# Minibinder mutations against a glutaredoxin

The target is glutaredoxin from Mesangiospermae.

Target sequence: MGSLLSSSIKMSKQELDAALKKAKELASSAPVVVFSKTYCGYCNRVKQLLTQVGASYKVVELDELSDGSQLQSALAHWTGRGTVPNVFIGGKQIGGCDTVVEKHQRNELLPLLQDAAATAKTSAQL

Starting binder: QSDYDRVLARLSPAERRIFRRLYERVRRENPHLTGRLELRRKRDLQGRPFWQVIIGALDPDGLRLRIVMPPFPVLQ

All structures and changes in binding described here are computed predictions, not measurements.

## Candidate 1

Problem: What do Ala14Arg and Glu29Arg in the binder's second helix, with Met69Val in a loop, do to the starting baseline?

Solution: Predicted binding is much weaker. Neither helix residue has a steady target contact beforehand, and Met69 only grazes target Ala55 and Ser56. The mutant cannot be placed reliably, so the cause is unclear.

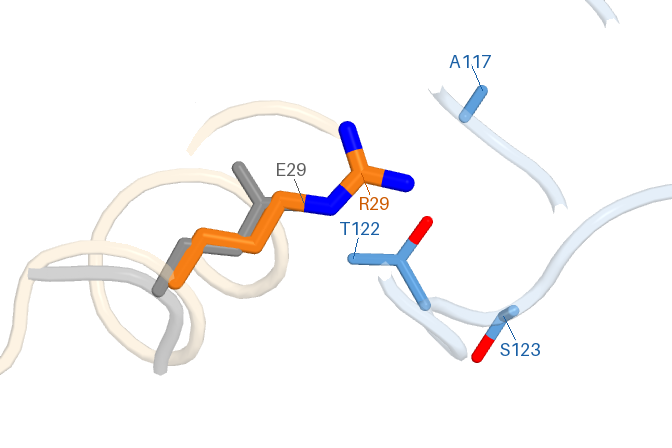
Glu29Arg laid onto the baseline pose near target Ala117, Thr122 and Ser123, with the old side chain gray, the new orange and the target blue. Only one of the repeated predictions is pictured each time, with dashes for its possible hydrogen bonds; the description keeps to bonds found in a majority of the models.

## Candidate 2

Problem: How does the loop mutation Met69Leu fare alone?

Solution: It is predicted to be tolerated, and the baseline stays. Leucine, like methionine, just brushes target Ala55 and Ser56, suggesting that neither contributes much.

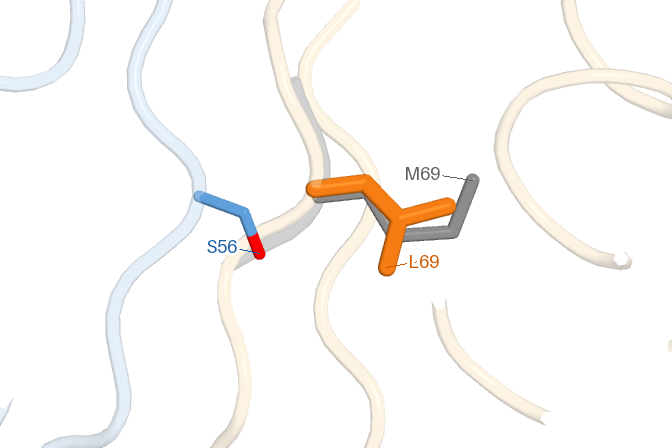
Met69Leu beside target Ser56.

## Candidate 3

Problem: What follows from Glu29Arg with Phe50Asp in the second strand and Val68Tyr in the third?

Solution: The candidate is far inferior by the score and has no dependable pose. In the baseline, Phe50 rests against target Thr51, and Val68 against target Tyr57. Losing the first contact or crowding the second could be responsible, but neither is isolated.

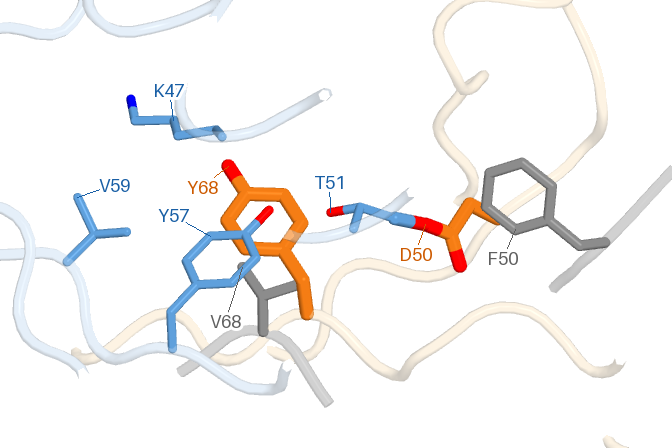
Val68Tyr and Phe50Asp with target Lys47, Thr51, Tyr57 and Val59.

## Candidate 4

Problem: What does Val68Ser do by itself?

Solution: It is expected to reduce affinity. Val68 pairs backbone to backbone with target Tyr57, packs against it, and makes a backbone hydrogen bond to target Ser56. The serine variant's placement is uncertain; valine's branched, nonpolar side chain probably supports this strand pairing.

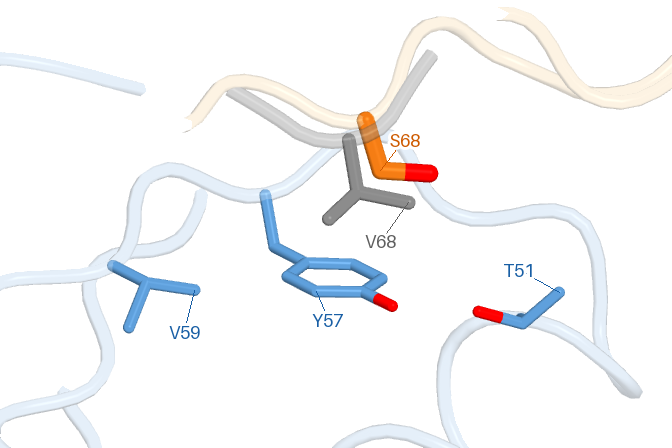
Val68Ser with target Thr51, Tyr57 and Val59.

## Candidate 5

Problem: How does Ile67Val, in the third strand, compare?

Solution: Predicted binding is stronger, and this becomes the baseline. Both side chains lie against target Lys58, while binder Gln52 loses its hydrogen bond to target Thr51. The smaller valine may fit more easily, but the contacts do not explain the gain.

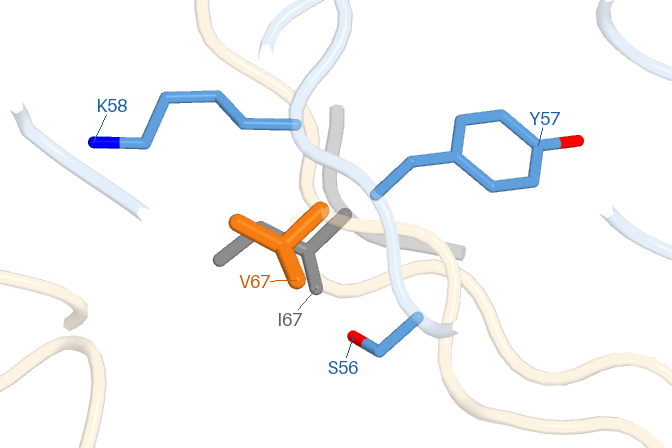
Ile67Val beside target Ser56, Tyr57 and Lys58.

## Candidate 6

Problem: What comes of Glu24Arg in the second helix, His32Asn in a loop and Leu65Ile in the third strand?

Solution: The trio is predicted to be advantageous, and all three enter the baseline. Binder position 65 shifts its packing from target Leu26 and Val60 to Lys58, while the other two make no lasting target contact. Isoleucine generally suits strands, though no single mutation can take the credit.

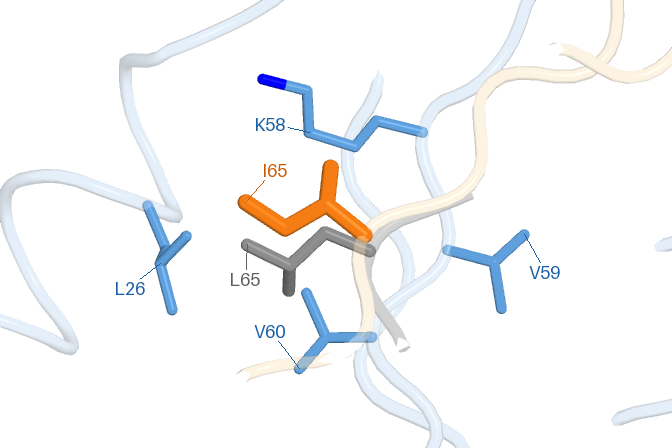
Leu65Ile with target Leu26, Lys58, Val59 and Val60.

## Candidate 7

Problem: What if the loop mutation Asp61Trp joins Gly62Val and Val68Phe in the third strand?

Solution: This is expected to be a much weaker binder, with no reliable pose. Tryptophan cannot keep Asp61's salt bridge to target Lys22. Added bulk may also disturb Gly62's place near target Leu65, or Val68's pairing with target Tyr57.

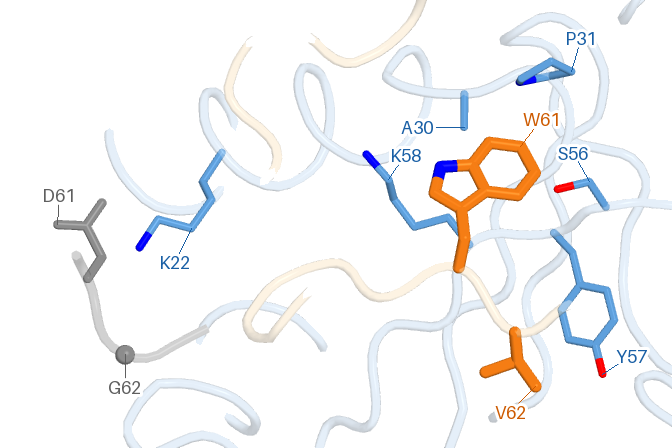
Asp61Trp and Gly62Val laid onto the baseline pose, with target Lys22, Ala30, Pro31, Ser56, Tyr57 and Lys58.

## Candidate 8

Problem: How do Val26Thr in the second helix, Ile65Trp in the third strand and Pro70Asp in the following loop combine?

Solution: They are predicted to be very damaging. In the baseline, Val26 skims target Ser56, Ile65 meets target Lys58, and Pro70 covers target Ala55 and Ser56. The mutant's pose is uncertain, so crowding by tryptophan and lost proline packing remain only possibilities.

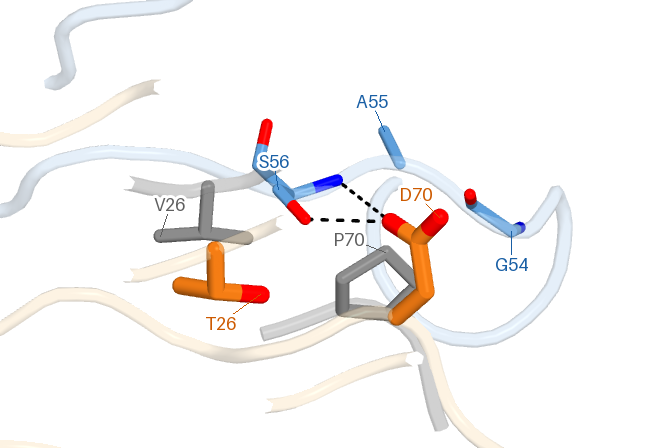
Pro70Asp and Val26Thr near target Gly54, Ala55 and Ser56.

## Candidate 9

Problem: What is the effect of Ile65Asp alone?

Solution: It is expected to reduce affinity sharply. Aspartate keeps the contact with target Lys58 and adds a salt bridge to it, but binder Leu63 loses its packing against target Lys22. The charge pair apparently cannot replace a hydrophobic side chain here.

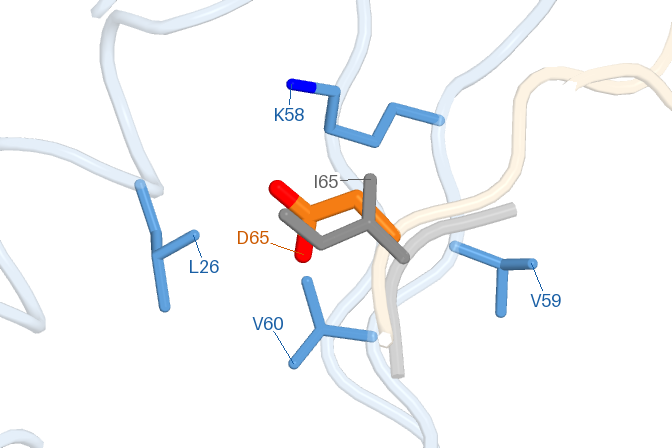
Ile65Asp with target Leu26, Lys58, Val59 and Val60.

## Candidate 10

Problem: Where does Ile65Phe rank alongside the loop mutations Leu45Gln and Pro71Leu?

Solution: By the score, it is far inferior. Phe65 reaches target Val60 as well as Lys58, and Gln45 stays peripheral, but Leu71 gives up proline's contacts with target Thr51 and Gly54. Binder Glu29 and Val67 lose packing, and Val68 its bond to target Ser56. New contacts from binder Met69 and Pro70 seem not to compensate.

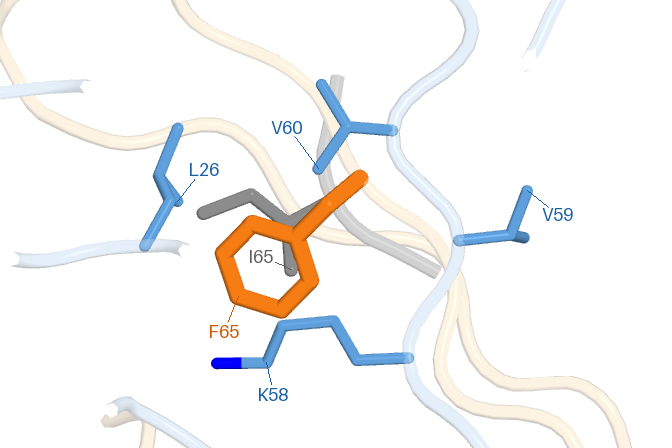
Ile65Phe with target Leu26, Lys58, Val59 and Val60.

## Candidate 11

Problem: What happens when Leu45Ala shortens that loop residue?

Solution: Predicted binding is about the same, and the mutation is not kept. A glancing contact with target Gln52 disappears, while binder Arg64 gains one with target Leu65. Leu45 appears dispensable.

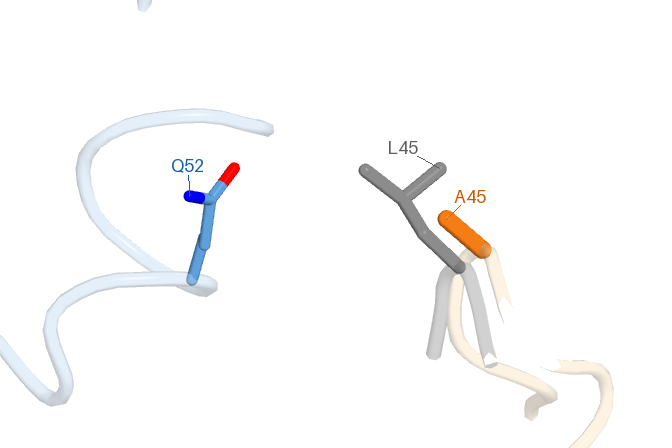
Leu45Ala near target Gln52.

## Candidate 12

Problem: How does Leu63Gln, in the third strand, fare?

Solution: It is expected to enhance affinity greatly and joins the baseline. Leucine packs against target Lys22, Leu26 and Leu65. Glutamine keeps the last of these and hydrogen-bonds to target Ser66, including its backbone, and Asp67. Binder Asp59 also gains packing and a salt bridge with target Lys22, despite nearing the like-charged target Asp67. The amide probably suits this polar target loop, whose hydrogen-bonding groups leucine cannot use.

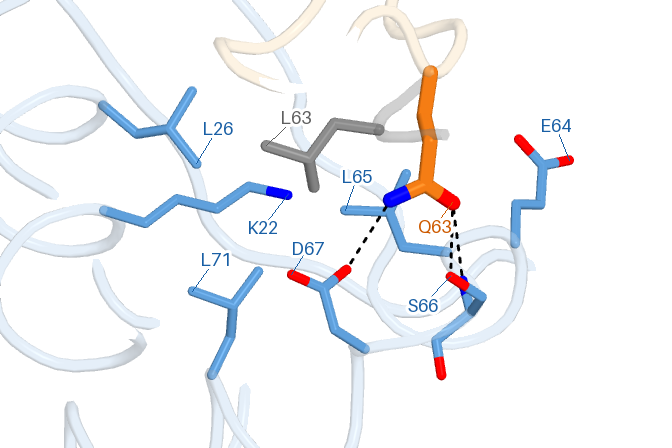
Leu63Gln among target Lys22, Leu26, Leu65, Ser66 and Asp67.

## Candidate 13

Problem: What does Ile65Arg do to this baseline?

Solution: Predicted binding becomes far weaker. Ile65 now lies against target Lys58 and Val60; arginine keeps both and adds target Leu65, but brings positive charge near target Lys22. Binder Asp59 loses its salt bridge to that lysine, suggesting that the added charge upsets the site.

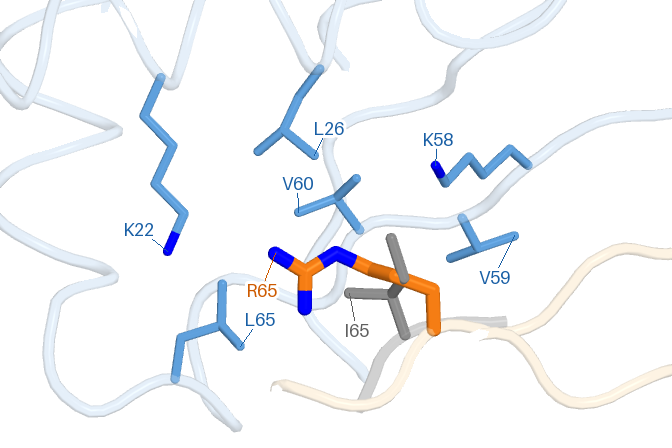
Ile65Arg with target Lys22, Leu26, Lys58, Val60 and Leu65.

## Candidate 14

Problem: What results from Glu29Ile with the loop mutations Asn30Glu and Met69Tyr?

Solution: A much weaker binder is expected. Position 29 still touches target Pro31, Glu30 gains a salt bridge to target Lys58, and position 69 remains marginal. Binder Val68 loses its backbone bond to target Ser56, which may contribute, but the contacts do not fully explain the drop.

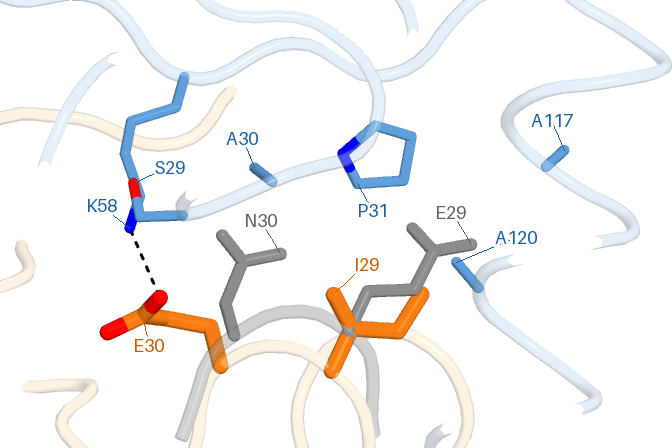
Glu29Ile and Asn30Glu near target Ser29, Ala30, Pro31 and Lys58.

## Candidate 15

Problem: How do Glu29Gln, Pro70Lys and the second-strand mutation Asp59Arg perform together?

Solution: The set is inferior by the score. Arg59 bridges to target Asp67 but puts like charge beside target Lys22, which loses its contacts with binder Pro60 and Asp61. Gln29 leaves target Pro31, and Lys70 trades proline's packing for a hydrogen bond to the backbone of target Gly54. Charge reversal is one plausible cause.

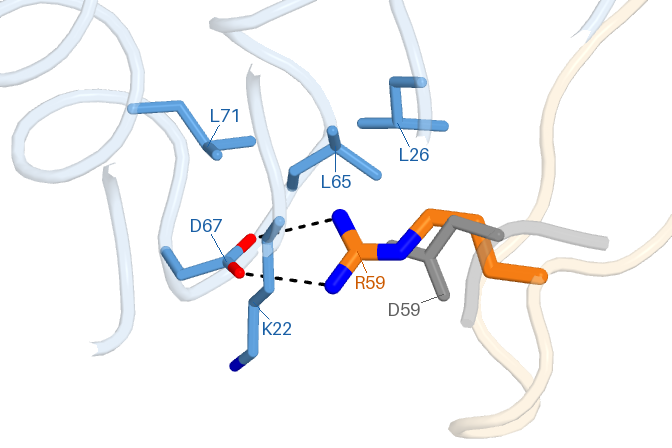
Asp59Arg with target Lys22, Leu26, Leu65, Asp67 and Leu71.

## Candidate 16

Problem: What does the loop mutation Asp61Asn change?

Solution: Predicted binding is essentially unchanged, and Asp61 stays. A hydrogen bond replaces the salt bridge to target Lys22, and the like charge near target Asp67 is gone. These effects may cancel.

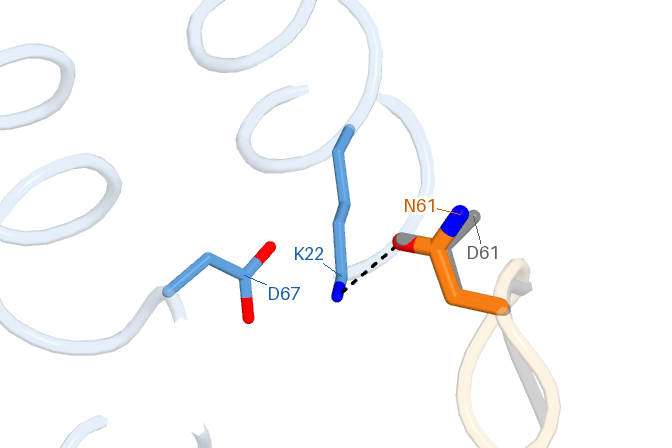
Asp61Asn with target Lys22 and Asp67.

## Candidate 17

Problem: How does Arg66Val, in the third strand, compare?

Solution: It is predicted to be tolerated, without displacing the baseline. The backbone hydrogen bond with target Val59 survives, and new packing against that residue may offset the lost salt bridge to target Glu64.

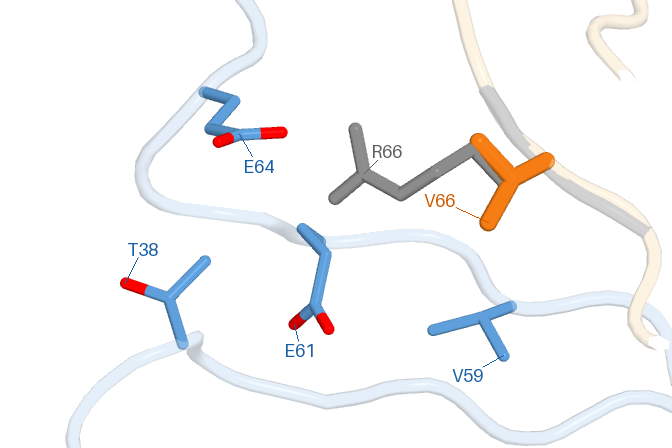
Arg66Val with target Thr38, Val59, Glu61 and Glu64.

## Candidate 18

Problem: What is the effect of Asp61Pro?

Solution: The mutation is predicted to be highly damaging. Proline holds no steady target contact, and the salt bridges to target Lys22 from both binder positions 59 and 61 vanish. Unlike asparagine, its rigid ring offers no side-chain hydrogen bond and may reshape the loop.

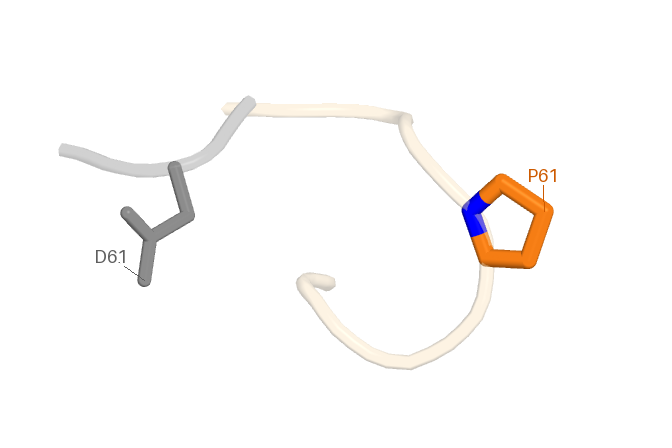
Asp61Pro, with the old binder laid onto the new pose and no target residue close enough to draw.

## Candidate 19

Problem: What does Pro71Leu do on its own?

Solution: Predicted binding is weaker. Packing against target Thr51 and Gly54 is lost, and binder Val68 and Pro70 lose their hydrogen bond and packing, respectively, with target Ser56. Binder Arg28, Asn30 and Gln52 gain contacts, apparently too little to compensate. Proline probably holds this loop against the target.

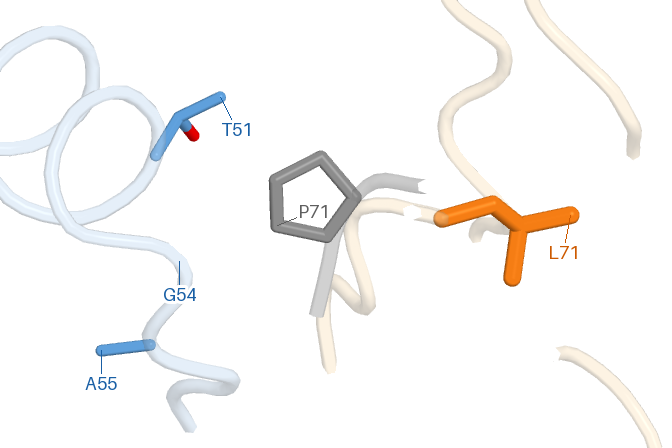
Pro71Leu near target Thr51, Gly54 and Ala55.

## What the target wants

Candidate 12 is the best overall and is far superior to the start by the score. It carries Glu24Arg, His32Asn, Leu63Gln, Leu65Ile and Ile67Val, and its interface is confidently predicted.

Final binder: QSDYDRVLARLSPAERRIFRRLYRRVRRENPNLTGRLELRRKRDLQGRPFWQVIIGALDPDGQRIRVVMPPFPVLQ

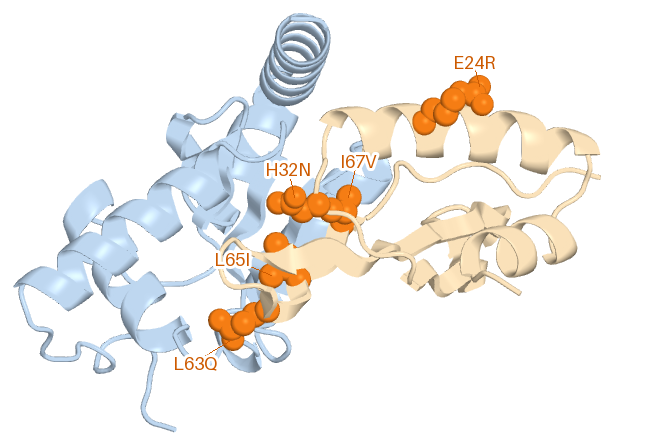
The final complex, with the target pale blue, the binder pale orange and side chains that differ from the start as orange spheres.

The predictions favor a binder strand whose positions 66 and 68 pair through the backbone with target Val59 and Tyr57. Compact, branched hydrophobic residues suit it: Ile65 against target Lys58 and Val60, Val67 against target Lys58, and Val68 against target Tyr57. Position 66 accepts arginine or valine.

At one end, they favor Gln63 hydrogen-bonding to target Ser66 and Asp67, with Asp59 and either aspartate or asparagine at 61 engaging target Lys22. At the other, binder Phe50, Pro70 and Pro71 cover target Thr51 and Gly54 through Ser56.

The predictions disfavor either charge at binder position 65, serine at 68, proline at 61 and leucine at 71. Aromatics at 65 or 68 also look risky, although they appear only alongside other mutations. A new salt bridge is no assurance of stronger predicted binding when existing contacts are lost with it.